The target is a DUF2383 domain-containing protein from Salinimicrobium.

Target sequence: MNSHNLKTKQLQLLIEDNFLVAKHCRKTMETIAEVSLRYYFQKLAAKRSQFAMELGTQLNALGGKNPYVPTSTFEKRWSDISEENKLKNVRKSLKLYKQSTRNYKRALSYINDGCCREILIRHKAHFARTVPELKALKNLIKEKQEKAKGQGSHAEIE

Starting minibinder sequence: MTIIEELEEILNKLSKAEDGLDDAQFKVVILVLKNGDSLSKEQRKNIEKFMKKASKAFFALYNAKYTVRKMLAEAKKEEKKKK

Here is the predicted structure of the unmutated complex.
């Protein structure tokens, strides 16, 4: 395949990736009781949806076809509101953000035009800010969960 | 300063505002996770109010940036026509 087809294929894959992560973040909101953390994932979902639309504009300008709507990656068994499901879904979000970073690095090896490159670099900056935030959230949630288990385990007898 | 250069500076300022709002939102999330048990009902209500307003502000910032990007594209087309 020529470089045009490789470029459009990469843009399609990135659009799919952004929609998948946006869907995961929206579903993660549903497993979270804390309103502040729900809004945090709402923001992530909105930003990833915006990224998909921005890449879609570039793909349309190249005559490329919109990608197939991806199947959800959200684990149905992690859909109830619980501290365990919250931690699992935050861990999954971190994994997906790290994968997005790798996917964008791969796409940049095929995409040389300045406009598309500037968009991809701007999107990667969001991942660079968000990965440390997700790591911090994961660690804090894990720490609070472990403290709660220790307290609950010893409450049976004085 | 050209119209293009001015629009690019405006877009940069909007991006810095978005970064500030991102940072503020995350700090509130951490504050709640660390101190949630000690927050009063009124404090939690006001935090929720802040998060709602921050969400609306993100949407408004995105729309403003989108509009400035459209203005940039139009300005670049006009410069190209002048040769």
């Amino acid at each position: 395949m020529n470089s045009h087809n490789l470029k459009t294929k990469q843009l399609q894959l990135l659009i799919e990736d952004n929609f998948l992560v946006a869907k995961h973040c929206r579903k993660t909101m549903e497993t979270i009781a804390e309103v502040s953390l729900r809004y945090y994932f709402q923001k992530l979902a909105a930003k990833r949806s915006q990224f998909a639309m921005e890449l879609g504009t570039q793909l349309n300008a190249l005559g490329g076809k919109n990608p197939y709507v991806p199947t959800s990656t959200f684990e149905k068994r992690w859909s109830d509101i619980s501290e365990e499901n919250k931690l699992k879904n935050v861990r999954k979000s971190l994994k997906l953000y790290k994968q997005s970073t790798r996917n964008y690095k791969r796409a940049l090896s095929y995409i040389n035009d300045g406009c598309c490159r500037e968009i991809l670099i701007r999107h990667k900056a969001h991942f660079a800010r968000t990965v440390p935030e997700l790591k911090a959230l994961k660690n804090l949630i894990k720490e609070k969960q472990e403290k709660a288990k220790g307290q609950g385990s010893h409450a049976e007898i004085e | 300063m050209t119209i293009i250069e001015e629009l690019e500076e405006i877009l940069n300022k909007l991006s810095k505002a978005e970064d500030g709002l991102d940072d503020a939102q995350f700090k509130v999330v951490i504050l709640v996770l660390k101190n949630g048990d000690s927050l009063s009902k009124e404090q939690r209500k006001n935090i929720e109010k802040f998060m709602k307003k921050a969400s609306k502000a993100f949407f408004a910032l995105y729309n403003a940036k989108y509009t400035v990007r459209k203005m940039l594209a139009e300005a670049k087309k006009e410069e190209k026509k002048k040769k």

All structures and binding outcomes here are computed predictions, not measurements.

## Trial 1

Does the binder edit F26M weaken the interaction relative to the incumbent (the best design so far, here the starting one)?

Prediction: Yes, it weakens the interaction. F26, on the binder's first helix, nestles against target Y40, E133 and L137, whereas the methionine variant cannot be placed reliably. This largely hydrophobic patch may need a broad, rigid ring, and F26 stays.

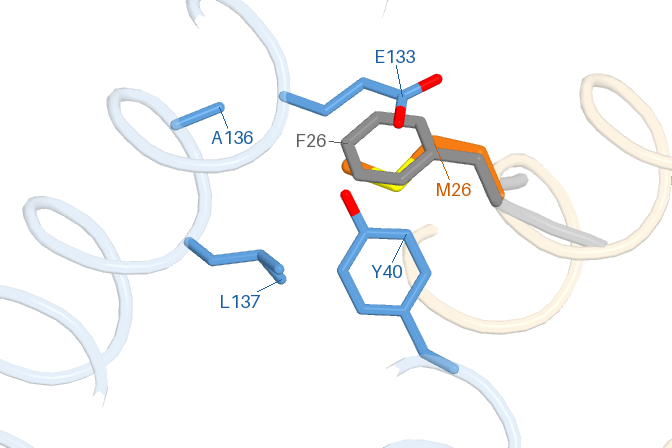
F26M overlaid on the earlier pose near target Y40, E133 and L137, with the old side chain gray, the new one orange and target residues blue. In every panel, a dashed line is a polar contact in that particular model; the text goes by what most predictions agree on, which may be fewer bonds.

## Trial 2

Is the variant with E18R, L33Q and K52G worse at binding than the incumbent?

Prediction: No, it is about equivalent, but docks differently. Binder position 18 trades a glancing contact with target K47 for a salt bridge to target E30. Position 33 leaves target L140 and K144 to lie against G56 and L59, with hydrogen bonds to N60 and G64. Position 52 loses target Y39. No single edit can be tied to the move, and none is kept.

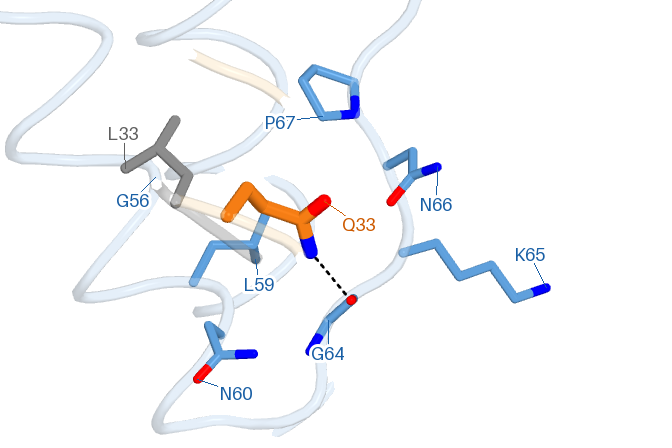
L33Q near target G56, L59, N60 and G64, with the old binder overlaid on the new pose.

## Trial 3

Which better describes the Y62F variant: a stronger binder than the incumbent, or a weaker one?

Prediction: A weaker one. Y62, on the binder's second helix, rests against target Q50, and without its hydroxyl no dependable pose emerges. A polar tip may suit the glutamine, so Y62 remains.

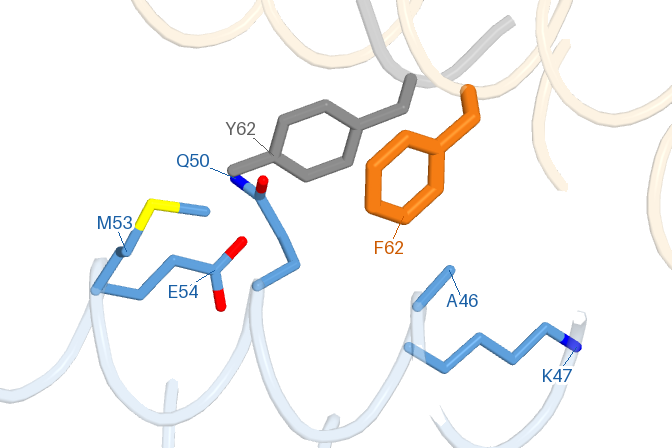
Y62F beside target K47, Q50 and E54.

## Trial 4

What's the binding verdict on E18P?

Prediction: Unfavorable, with weaker binding. Binder E18 only grazes target K47, yet proline leaves the docking uncertain. Lacking a backbone amide hydrogen, proline probably disturbs the first helix. The edit is dropped.

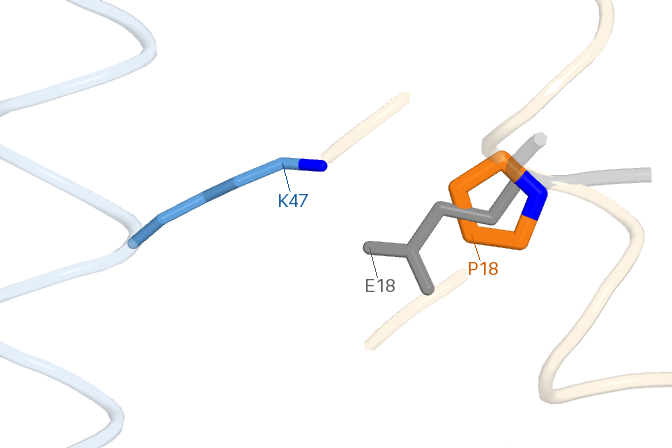
E18P overlaid on the earlier pose beside target K47.

## Trial 5

True or false: compared with the incumbent, V32I changes binding very little.

Prediction: False; binding deteriorates. V32, in the binder's first helix, just brushes target S36, and the isoleucine variant has no convincing placement. Extra bulk may be unwelcome, though so faint a contact explains little. V32 stays.

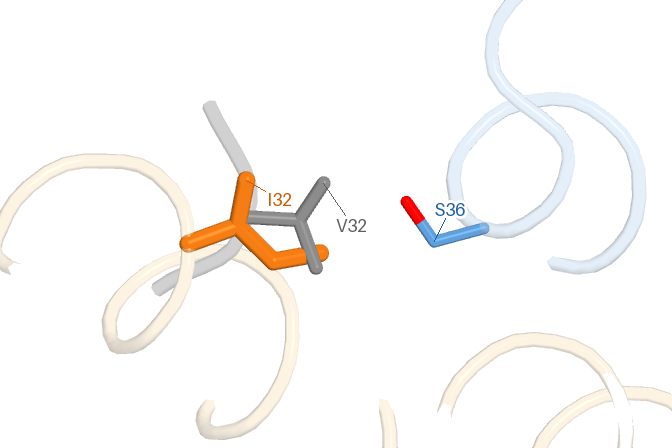
V32I overlaid on the earlier pose beside target S36.

## Trial 6

Following E48Q, how does the binder compare with the incumbent?

Prediction: It binds worse. E48, in the binder's second helix, leans on target V35. Glutamine keeps the size and removes the charge, and the pose becomes unreliable. Contact with a valine does not explain why charge should matter. E48 is retained.

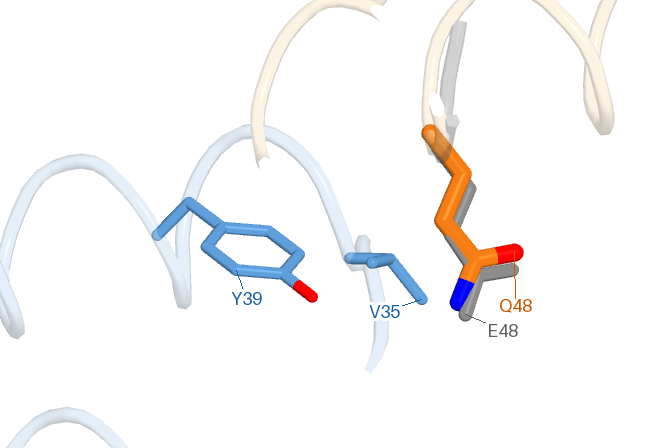
E48Q beside target V35 and Y39.

## Trial 7

Does D22G weaken the interaction between the binder and the target?

Prediction: No, the interaction tightens. D22, in the binder's first helix, forms salt bridges with target K43 and K47, while glycine scarcely reaches K43. However, binder D23 gains a salt bridge to target R129. Removing the side chain may let the helix settle more favorably. This variant becomes the incumbent.

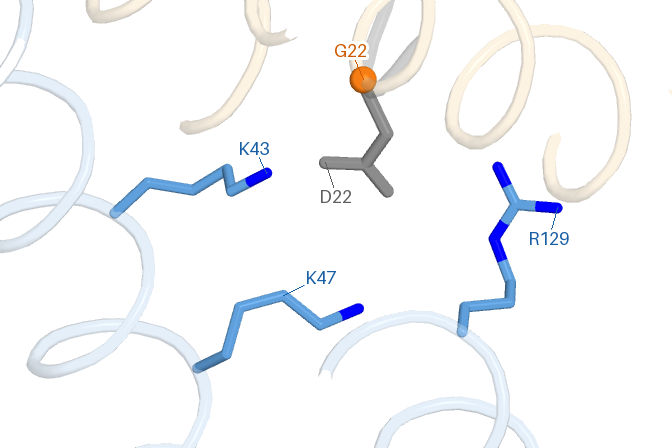
D22G with target K43, K47 and R129.

## Trial 8

Is the variant with V29I, E48D and K52R worse at binding than the incumbent?

Prediction: Yes, it is worse. Binder position 29 keeps target S36 and L37 and adds Y40, while binder I30 gains target L140. Positions 48 and 52 still meet target V35 and Y39, respectively. These contacts neither explain the decline nor single out an edit, and all three are discarded.

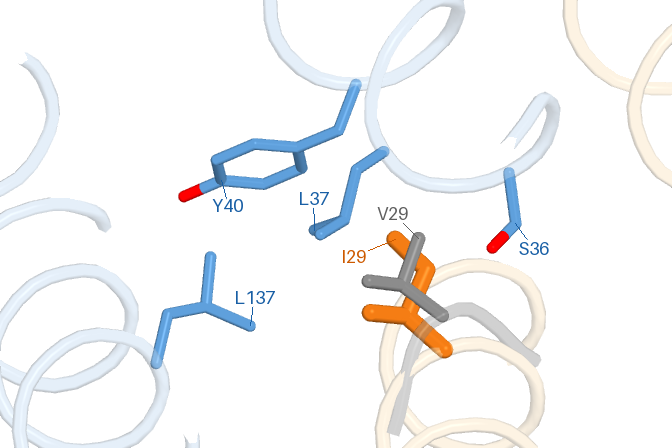
V29I among target S36, L37 and Y40.

## Trial 9

Which better describes the D19N variant: a stronger binder than the incumbent, or a weaker one?

Prediction: A stronger binder. D19, in the binder's first helix, lies against target R129, making a backbone hydrogen bond and a salt bridge. Asparagine exchanges the salt bridge for a hydrogen bond and preserves the rest. With binder D23 already pairing with that arginine, a neutral amide may fit better than another acid. D19N is carried forward.

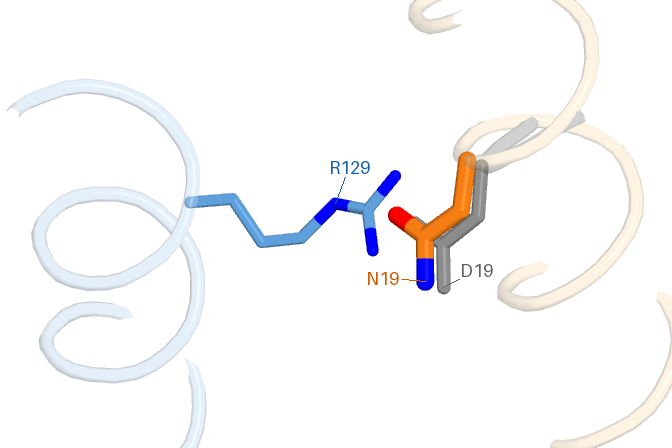
D19N beside target R129.

## Trial 10

What's the binding verdict on F58M?

Prediction: Unfavorable, with much weaker binding. F58, in the binder's second helix, presses against target K43, which methionine hardly reaches. The flat ring probably covers the lysine's hydrocarbon stem better than a flexible chain can. F58 stays.

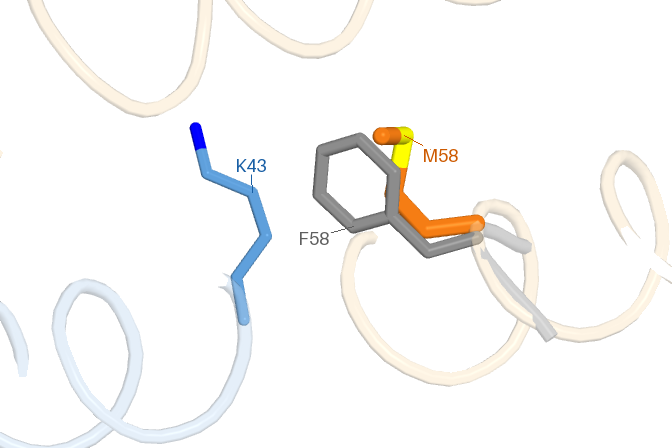
F58M beside target K43.

## Trial 11

True or false: compared with the incumbent, Y62W changes binding very little.

Prediction: False; binding deteriorates. Tryptophan keeps target Q50 and adds A46 and K47, while binder F58 gains target K47 and binder F59 gains target A46. The broader contact does not account for the loss. Since phenylalanine also fares worse, tyrosine's shape and hydroxyl may both matter. Y62 remains.

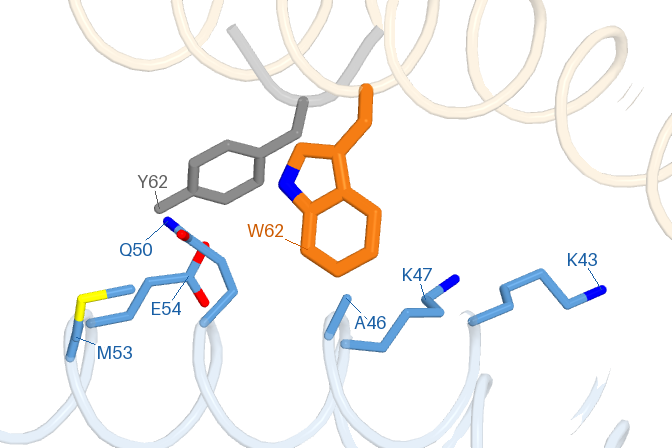
Y62W among target A46, K47 and Q50.

## Trial 12

Following N19E, how does the binder compare with the incumbent?

Prediction: It binds worse. Glutamate still lies against target R129 and forms a salt bridge there, but asparagine's hydrogen bonds vanish, as does binder D23's salt bridge. The acids may compete for the arginine, consistent with asparagine also outdoing aspartate. N19 is retained.

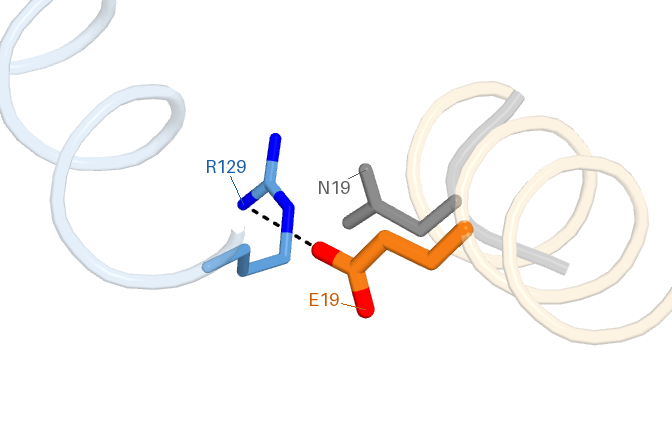
N19E beside target R129.

## Trial 13

Do I30V, S55A and A73E together weaken the interaction?

Prediction: No, the interaction tightens. In the binder's first helix, I30 only skims target L137 and L140, whereas valine settles against L140. In the second, position 55 rests on target Y39 before and after, and position 73 has no lasting target contact either way. A snugger valine or helix-favoring alanine could help, but the effects are not separated here. All three edits enter the incumbent.

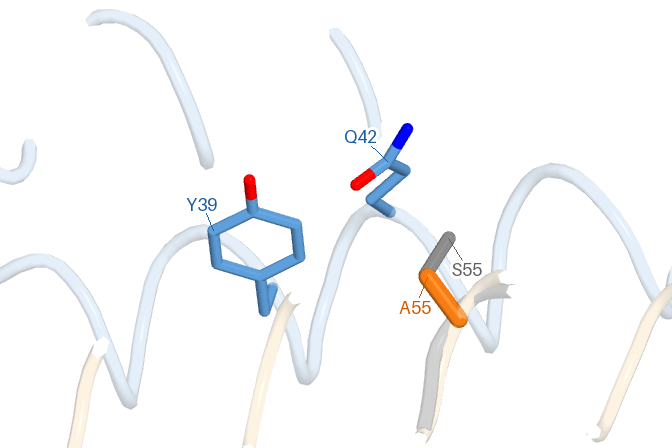
S55A beside target Y39 and Q42.

## Trial 14

Is the V30A variant worse at binding than the incumbent?

Prediction: Yes, it is worse. Alanine gives up most of valine's contact with target L140. Binder L33 gains target I141, but binder F26 loses target Y40. Alanine seems too short for this hydrophobic spot, so V30 stays.

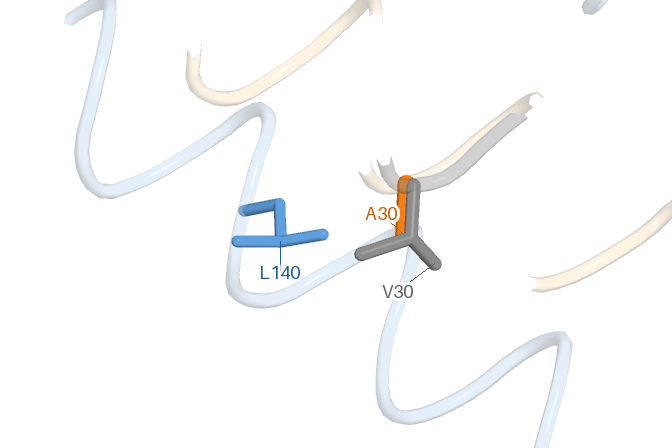
V30A beside target L140.

## Trial 15

Which better describes the V32T variant: a stronger binder than the incumbent, or a weaker one?

Prediction: Neither; it binds about equally. Binder V32 now sits against E34 in a target loop, while threonine contacts target S36 and hydrogen-bonds to it. Given the isoleucine result, size may matter more than polarity here. The incumbent is unchanged.

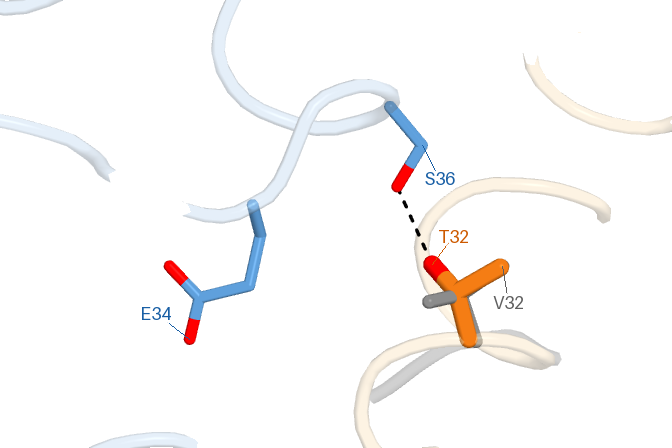
V32T with target E34 and S36.

## Trial 16

What's the binding verdict on F26L?

Prediction: Unfavorable, with far weaker binding. Leucine holds on to target E133 and L137 but loses Y40, and binder Q25 loses target Y40 too. Together with F26M, this suggests that hydrophobicity cannot replace the aromatic ring's reach and shape. F26 remains.

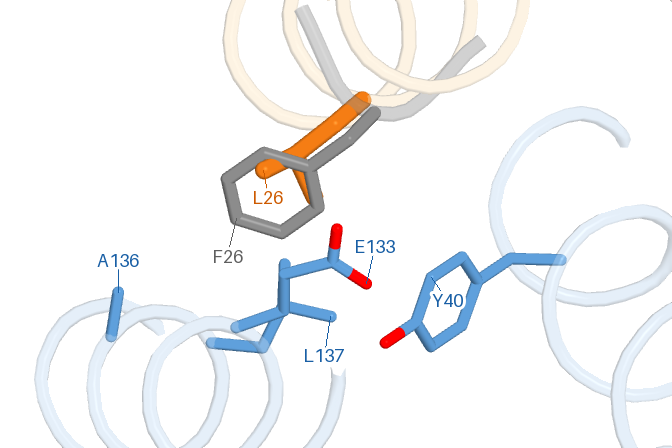
F26L among target Y40, E133 and L137.

## Trial 17

True or false: compared with the incumbent, K34L changes binding very little.

Prediction: True. K34, in the binder's first helix, lies against target L140, while leucine makes only marginal contact. That contact appears to contribute little, and the edit is not kept.

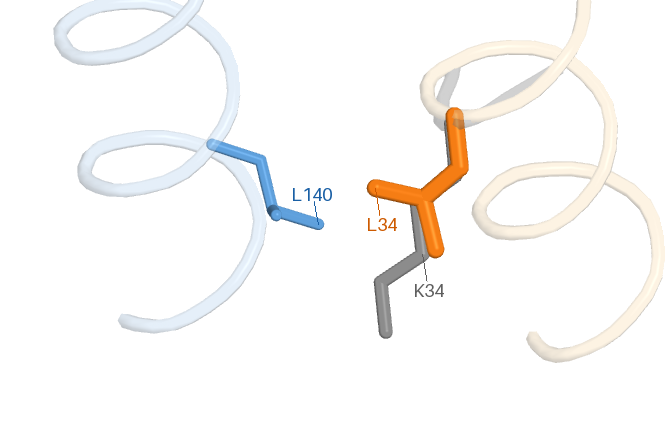
K34L beside target L140.

## The final design

The best design carries D19N, D22G, I30V, S55A and A73E. It has a confidently modelled interface and is predicted to bind far better than the starting design.

Final sequence: MTIIEELEEILNKLSKAENGLGDAQFKVVVLVLKNGDSLSKEQRKNIEKFMKKAAKAFFALYNAKYTVRKMLEEAKKEEKKKK

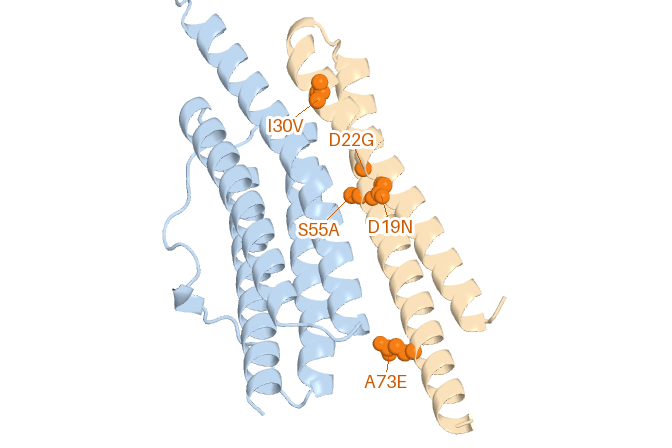
The final complex, with the target pale blue, the binder pale orange and side chains that differ from the start as orange spheres.

## What this target wants

The predictions favor aromatic anchors on both binder helices: F26 against target Y40, E133 and L137, F58 against target K43, and Y62 against target Q50. At target R129, they favor a neutral hydrogen-bonding amide at binder position 19, supported by acidic D23, with glycine rather than aspartate at 22. Valine at binder position 30 suits target L140, glutamate is preferred at 48 beside target V35, and alanine at 55 fits against target Y39. Binder position 32 tolerates threonine, and 34 tolerates leucine.

They argue against aliphatic replacements for binder F26 and F58, the source of the largest predicted losses. Also disfavored are phenylalanine or tryptophan at 62, an acid at 19, proline at 18, alanine at 30, isoleucine at 32 and glutamine at 48. Extra contacts or salt bridges alone do not ensure stronger predicted binding.